# Nanobody recognition of an archaeal PilT protein

The target is the twitching motility protein PilT, from Archaea.

Target sequence: MVMRKMKVVADTNFLLMPFQFKINLDAELRRLFGKYEVYVPSAVLEELENIGATDAKAALKLASRYRVVKCPECMEADECVLWVAKSIGGAVMTNDKVLREWARREGLAVVYMRGKSHLVCDGVQ

Starting nanobody, numbered sequentially rather than by an antibody scheme: QVQLVESGGGLVQAGGSLRLSCAASGFTDDIIWMAWYRQAPGKEREWVAAIALAVGDTKYADSVKGRFTISRDNAKNTVYLQMNSLKPEDTAVYYCYVQSYDEYWGQGTQVTVSA

Backbone model:
Amino acid sequence: MVMRKMKVVADTNFLLMPFQFKINLDAELRRLFGKYEVYVPSAVLEELENIGATDAKAALKLASRYRVVKCPECMEADECVLWVAKSIGGAVMTNDKVLREWARREGLAVVYMRGKSHLVCDGVQ
Amino acid sequence: QVQLVESGGGLVQAGGSLRLSCAASGFTDDIIWMAWYRQAPGKEREWVAAIALAVGDTKYADSVKGRFTISRDNAKNTVYLQMNSLKPEDTAVYYCYVQSYDEYWGQGTQVTVSA
Repeated sequence: MVMRKMKVVADTNFLLMPFQFKINLDAELRRLFGKYEVYVPSAVLEELENIGATDAKAALKLASRYRVVKCPECMEADECVLWVAKSIGGAVMTNDKVLREWARREGLAVVYMRGKSHLVCDGVQ
Repeated sequence: QVQLVESGGGLVQAGGSLRLSCAASGFTDDIIWMAWYRQAPGKEREWVAAIALAVGDTKYADSVKGRFTISRDNAKNTVYLQMNSLKPEDTAVYYCYVQSYDEYWGQGTQVTVSA
């Protein structure tokens, strides 16, 4: 018997969100999916390091608890998020409208914040 | 024990074709994506083609787009690189790459394209 674990891939804005809007990311993911695994592309970590603000440092500490996946060279963070999601058959976690639309056009489920208070998932049930 | 076994390299005339293979075995963690890289003498290693294993999507370097095709055989855990319309500038050592929990490199296979 194979237990299904929802695989999700976080972008930079999504990792900043818990510190900007006081959302408990793990509680929301557990509510949505039960069992889940969070992946962070290496290009996303690089973006967080370059921001350098207090929220970005907190996001880096949060991200250290998740699985990091190296990006192919020449991929920007948004492209690598999609690549990793396609590589693992996972959903894209992003609050960026453009990346959300891109992921949906590629047939990937998306997780995003609604009403500054909770997470929703679109494209998978 | 992790093993990457590369094959298919050789000497070929410009305009010819070669097919590289990389058989991956011994992985206990999921393989996430696989790729081919190459390194010409005196140059930095460069990415050539990659495949996202769950959905099979592919991406190519501009220099090989339309000429090279990366593909996989999930039953054999094998990735291929079909190289058509080869040019002398394609001469390099070609390396298989696996991104799993860690990253893994093959030993490389030489491709030489004569004018």

All structures and binding outcomes here are computed predictions, unsupported by experimental measurement.

## 1. Ser100Ala

Applied to the starting design, Ser100Ala is predicted to favor binding, and the variant becomes the incumbent. In CDR3, serine has no stable contact, whereas alanine grazes target Arg67. Binder Asp29 also gains a salt bridge to that arginine, so the benefit may be indirect.

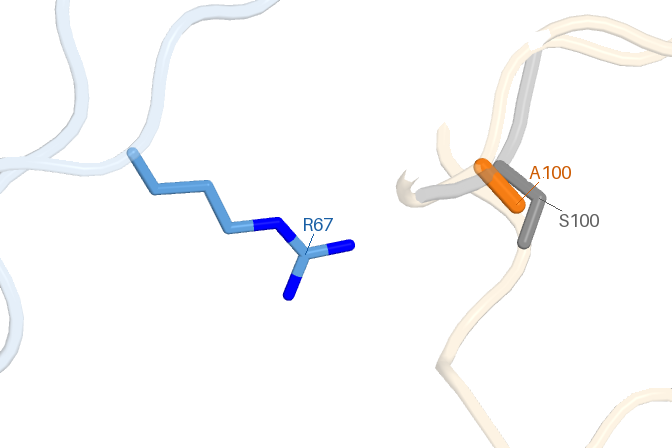
Ser100Ala beside target Arg67, with the old side chain gray, the new one orange and the target blue. Each close-up shows one of several predicted models, with close polar atoms joined by dashes; only those that persist from model to model count as bonds in the text.

## 2. Ala50Val/Asp57Lys

Ala50Val/Asp57Lys appears detrimental to modelled binding and is dropped. In CDR2, Val50 adds target Pro72 to its Trp83 contact, while Lys57 forfeits the salt bridge to target Lys86 and lies against Trp83. Binder Ala54 loses its backbone hydrogen bond to target Ser87. Charge reversal beside a lysine is a plausible cause, though neither edit is isolated.

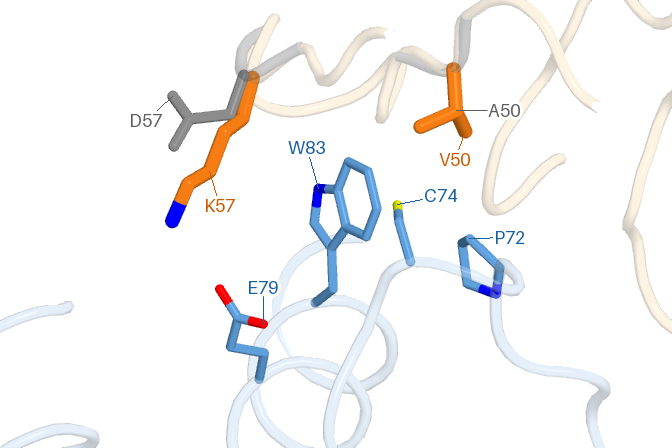
Ala50Val/Asp57Lys near target Pro72, Cys74, Glu79 and Trp83, with the old binder overlaid on the new pose.

## 3. Asp30Met/Val55Thr

Asp30Met/Val55Thr is expected to leave affinity essentially intact, so the incumbent stays. In CDR1, Met30 trades a salt bridge with target Lys7 for nonpolar contact with Ile88. In CDR2, Thr55 still meets target Lys86, but without the backbone hydrogen bond. Gains and losses may cancel.

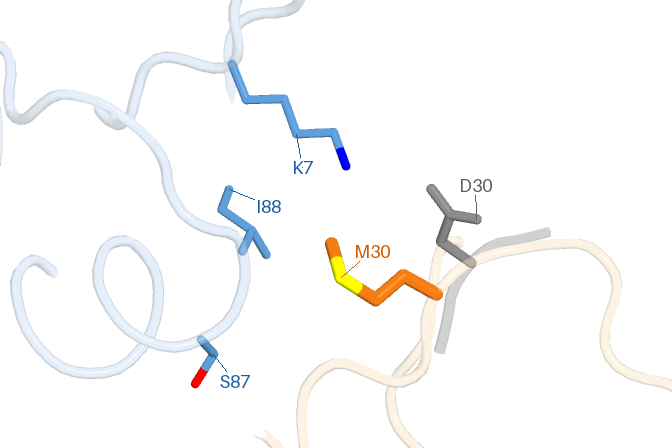
Asp30Met with target Lys7, Ser87 and Ile88.

## 4. Ala52Pro

Set against the incumbent, the Ala52Pro variant has far inferior predicted binding and is discarded. This CDR2 alanine rests against Trp83, Lys86 and Ser87 of a target helix; proline retains only Trp83. Its ring may distort the loop, since binder Ala54 also loses its backbone bond to target Ser87.

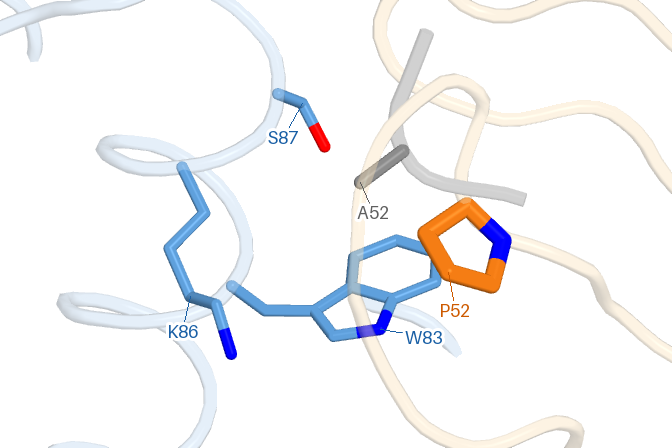
Ala52Pro with target Trp83, Lys86 and Ser87.

## 5. Asp30Asn/Ala52Tyr

If Asp30Asn/Ala52Tyr were adopted, predicted binding would be severely compromised, so the incumbent stands. Asparagine removes the charge paired with target Lys7, and tyrosine may be too bulky for alanine's place against the helix. No reliable pose emerges to test either explanation.

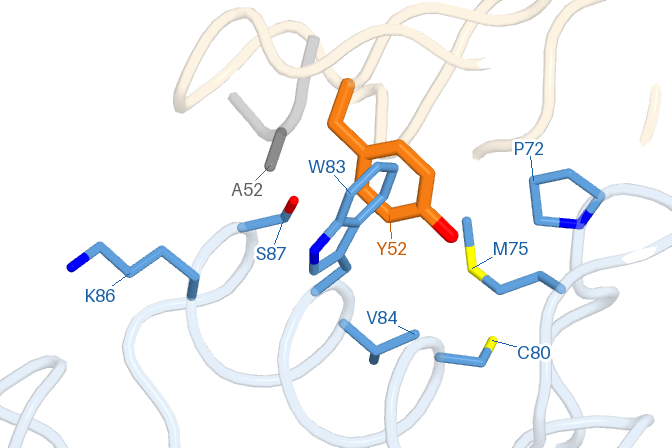
Ala52Tyr amid target residues including Trp83, Lys86 and Ser87.

## 6. Ala54Tyr

Applied to the incumbent, Ala54Tyr is computed to be binding-neutral and is not kept. This CDR2 position preserves its backbone bond to target Ser87 and its packing against Ser87 and Ile88, while adding Gly89. There seems to be room for a ring, but little reward.

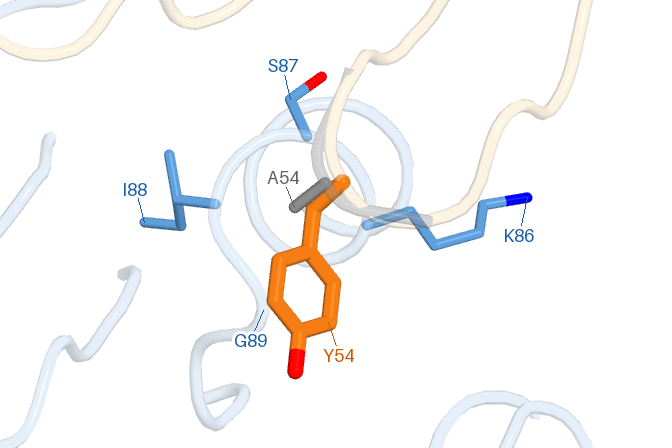
Ala54Tyr with target Lys86, Ser87, Ile88 and Gly89.

## 7. Ala52Ile/Gln99Glu

Ala52Ile/Gln99Glu appears beneficial to predicted binding, and both edits carry forward. Ile52 meets target Trp83, Lys86 and Ser87 as alanine does, perhaps filling the space more fully. In CDR3, Glu99 leaves target Val69 but stays against Lys70, whose charge it may complement. Neither edit can take sole credit.

The binder's framework Trp47 gains contacts with target Pro72 and Cys74. Meanwhile, binder Asp29 and Asp30 lose their salt bridges and Ala54 its backbone bond, suggesting that these links are dispensable.

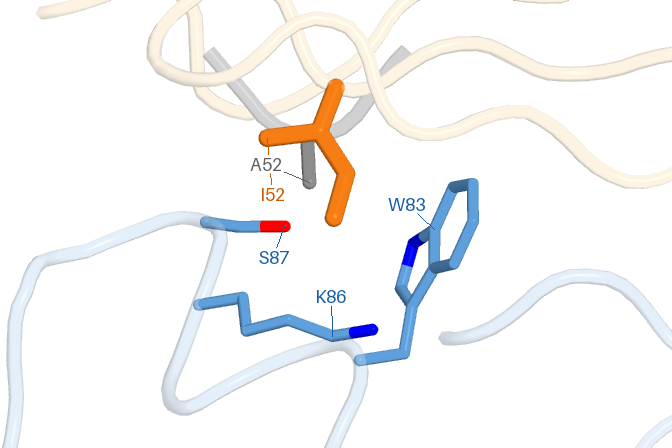
Ala52Ile with target Trp83, Lys86 and Ser87.

## 8. Asp29Tyr/Ile51Pro

Asp29Tyr/Ile51Pro is expected to lower affinity sharply and is rejected. In the incumbent, CDR1 Asp29 only brushes target Arg67, and CDR2 Ile51 only brushes target Trp83. The variant cannot be placed with confidence. Proline might disrupt the backbone supporting CDR2, but a cost from tyrosine cannot be excluded.

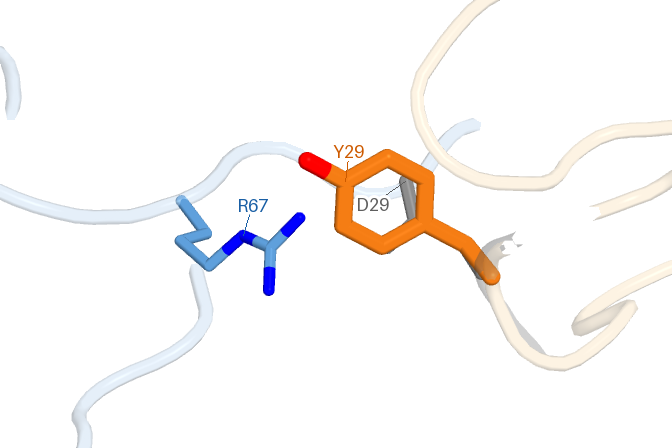
Asp29Tyr near target Arg67, with the variant overlaid on the earlier pose.

## 9. Tyr97Phe

The Tyr97Phe variant is practically indistinguishable in computed binding from the incumbent, which remains. Slight contact between this CDR3 residue and target Lys70 becomes fuller packing. The hydroxyl therefore seems to contribute little.

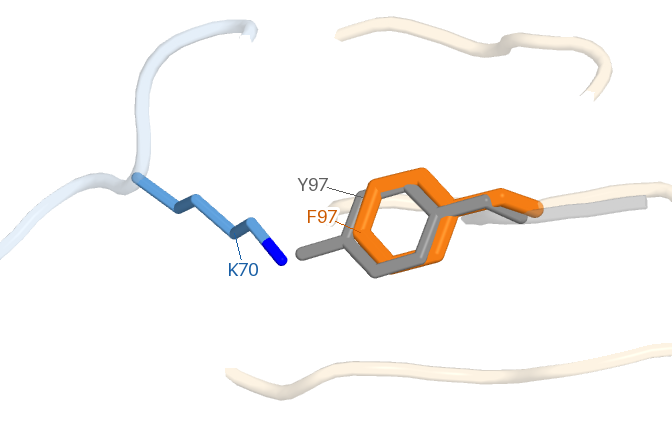
Tyr97Phe beside target Lys70.

## 10. Ile51Ala/Tyr97Leu

With Ile51Ala/Tyr97Leu, binding is predicted to be badly compromised, and the pair is dropped. Ala51 still skims target Trp83, while Leu97 loses the light contact with Lys70. In the binder framework, Tyr37 loses its hydrogen bond to target Glu73, and Trp47 its contact with target Pro72. The smaller side chains may give neighboring binder residues less support.

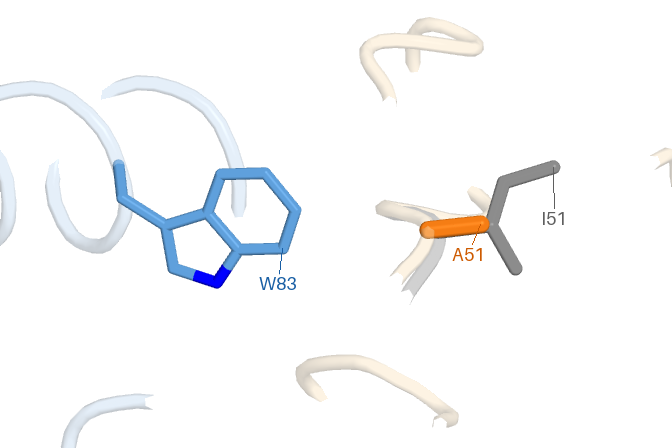
Ile51Ala beside target Trp83.

## 11. Thr58Ile/Tyr101Trp

Applied to the incumbent, Thr58Ile/Tyr101Trp disfavors modelled binding and is set aside. Position 58 in CDR2 remains at the fringe of target Trp83, but binder Lys59 loses its packing there. In CDR3, Trp101 keeps target Tyr39 and Arg67 while exchanging Val69 for Ile88. The larger ring may fit these target strands less well, although either edit could be responsible.

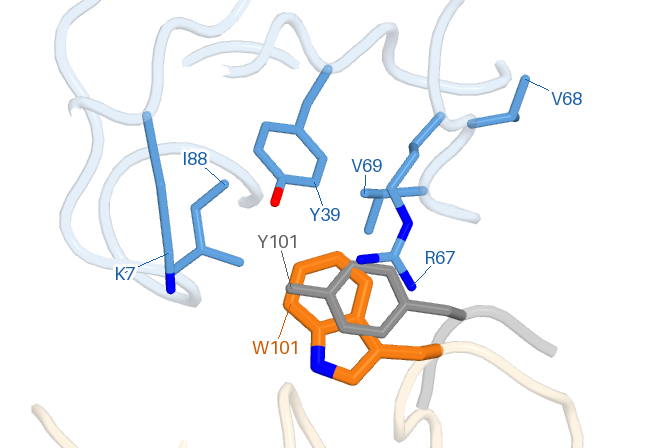
Tyr101Trp with target residues including Tyr39, Arg67, Val69 and Ile88.

## 12. Val55Ile/Tyr97Asp

Val55Ile/Tyr97Asp is expected to lower affinity and is not retained. Ile55 makes fuller contact with target Lys86, but Asp97 finds no lasting partner. The hydrogen bond from binder Tyr37 shifts from the side chain of target Glu73 to its backbone. Repulsion between the new aspartate and that glutamate is one possible explanation.

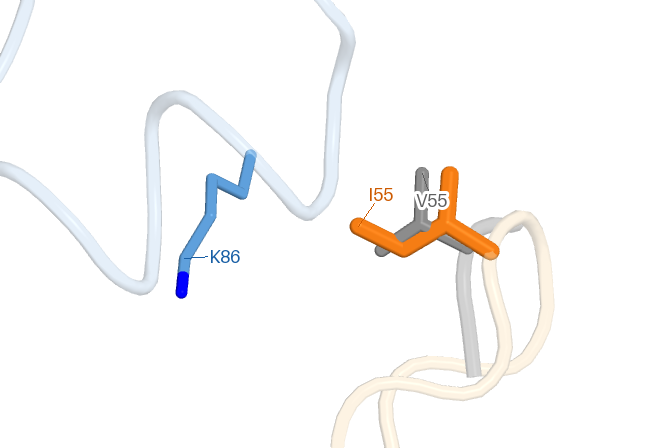
Val55Ile beside target Lys86.

## 13. Ile32Leu/Val55Thr

Against the incumbent, Ile32Leu/Val55Thr shows superior predicted binding and takes its place. In CDR1, Leu32 covers the same target residues as isoleucine: Val69, Ser87 and Ile88. Thr55, like valine, only grazes target Lys86. The contacts do not explain the gain, and Val55Thr's earlier appearance, also in a pair, does not separate the two effects.

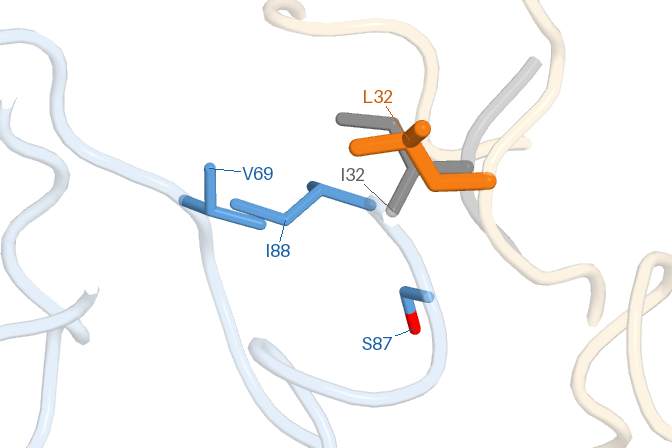
Ile32Leu with target Val69, Ser87 and Ile88.

## 14. Ala54His/Tyr97Arg

If Ala54His/Tyr97Arg were adopted, predicted binding would be largely untouched, so the incumbent stays. Both positions start with marginal contacts. His54 hydrogen-bonds to the backbone of target Lys86 and rests on Ser87, while Arg97 forms a salt bridge with target Glu73. The cost of stripping water from these polar groups may offset the new bonds.

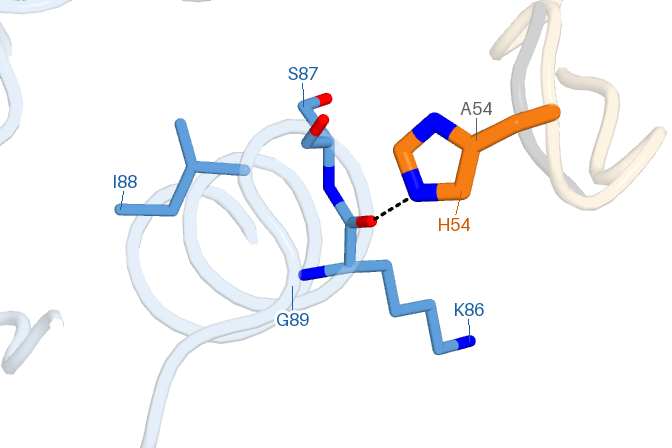
Ala54His with target Lys86, Ser87, Ile88 and Gly89.

## 15. Tyr101Arg/Asp102Asn

Tyr101Arg/Asp102Asn is modelled as binding-neutral and is not carried forward. Arg101 gives up target Tyr39 and Val69 and lies against the like-charged Arg67. Position 102 has no stable contact in either form. Compensation may come from elsewhere in CDR3: Glu99 gains contact with target Val69 and a hydrogen bond to the Lys70 backbone, and the backbone of binder Ala100 bonds to target Arg67.

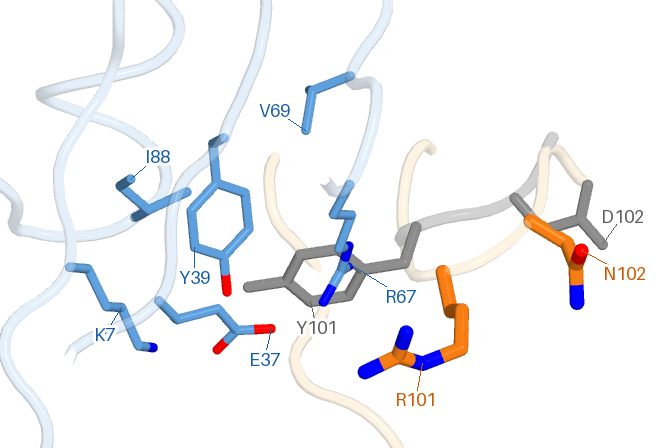
Tyr101Arg/Asp102Asn with target residues including Tyr39, Arg67 and Val69.

## 16. Asp30Pro/Leu53Ile

Asp30Pro/Leu53Ile appears inconsequential for predicted binding, leaving the incumbent in place. Neither loop position engages the target steadily before or after the change, which probably explains the tolerance.

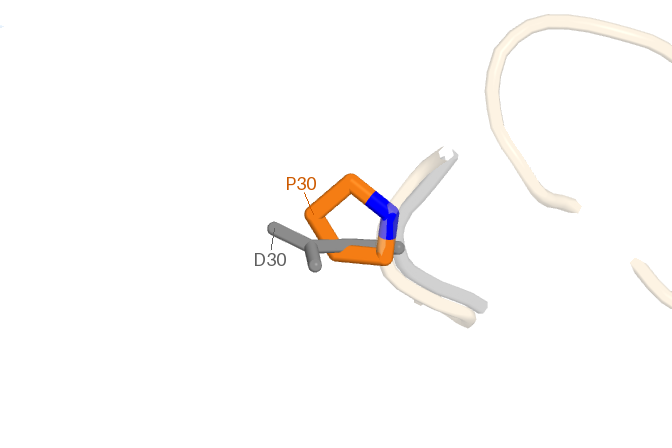
Asp30Pro, with no target residue near enough to draw.

## 17. Trp33Leu/Ile52Tyr

Trp33Leu/Ile52Tyr is expected to lower affinity greatly and is discarded. In the incumbent, CDR1 Trp33 hydrogen-bonds to the backbone of target Lys70 and packs against Lys70, Cys71, Pro72 and Trp83, while binder Ile52 lies on the helix. The variant adopts a different pose: Leu33 meets target Lys97, and Tyr52 bonds to target Asp96 and touches Val98. Losing the broad indole, crowding the helix, or both may undo the original fit.

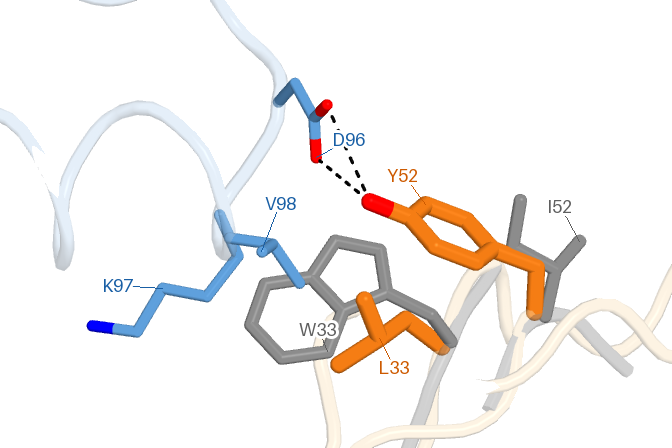
Trp33Leu/Ile52Tyr near target Asp96, Lys97 and Val98, with the old binder overlaid on the new pose.

## 18. Asp30Pro

With Asp30Pro alone, computed binding is about equal to that of the incumbent, which is retained. Neither residue holds a target contact, and CDR1 seems to accommodate proline's restricted backbone here.

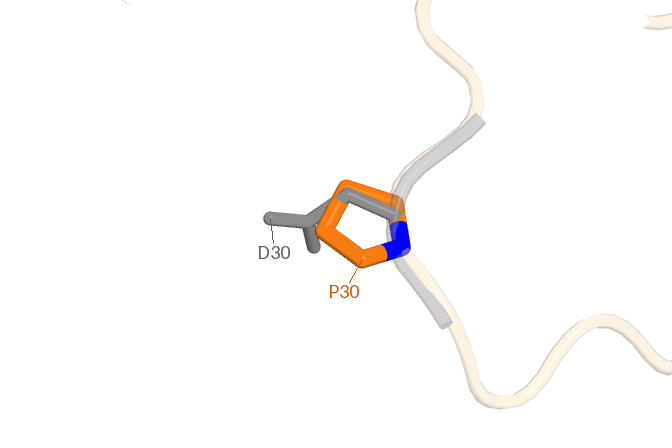
Asp30Pro, with no target residue within drawing range.

## The resulting design

The best design carries Ile32Leu/Ala52Ile/Val55Thr/Gln99Glu/Ser100Ala. It is predicted to bind far better than the starting nanobody, with a confidently modelled interface.

Final sequence: QVQLVESGGGLVQAGGSLRLSCAASGFTDDILWMAWYRQAPGKEREWVAAIILATGDTKYADSVKGRFTISRDNAKNTVYLQMNSLKPEDTAVYYCYVEAYDEYWGQGTQVTVSA

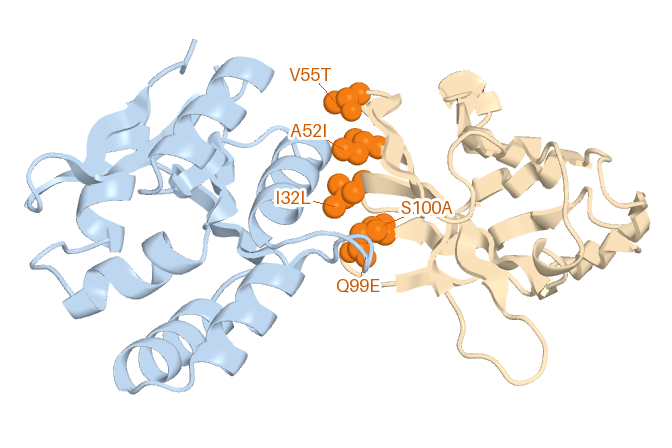
The final complex, with the target pale blue, the binder pale orange and side chains that differ from the start as orange spheres.

## What this target wants from a binder

The predictions favor nonpolar packing around target Trp83 and the neighboring Val69, Pro72 and Ile88. The binder supplies an indole at 33, alanine at 50 and medium aliphatic side chains at 32 and 52. Its Trp47 covers target Pro72 and Cys74, and its Tyr101 covers target Tyr39, Arg67 and Val69, though that tyrosine appears replaceable.

Around this center, the favored design pairs binder Asp57, Lys59 and Glu103 with target Lys86, Glu79 and Lys70, respectively, and binder Tyr37 donates a hydrogen bond to target Glu73. Binder positions 30, 53 and 54 tolerate the changes tried, and 97 accepts phenylalanine or arginine, without predicted gain.

The clearest thing to avoid is proline at 52. On the less certain evidence of paired edits, the predictions also discourage tyrosine at 52, replacing Trp33 or Ile51, reversing the charge at 57, leucine or aspartate at 97, and tryptophan at 101.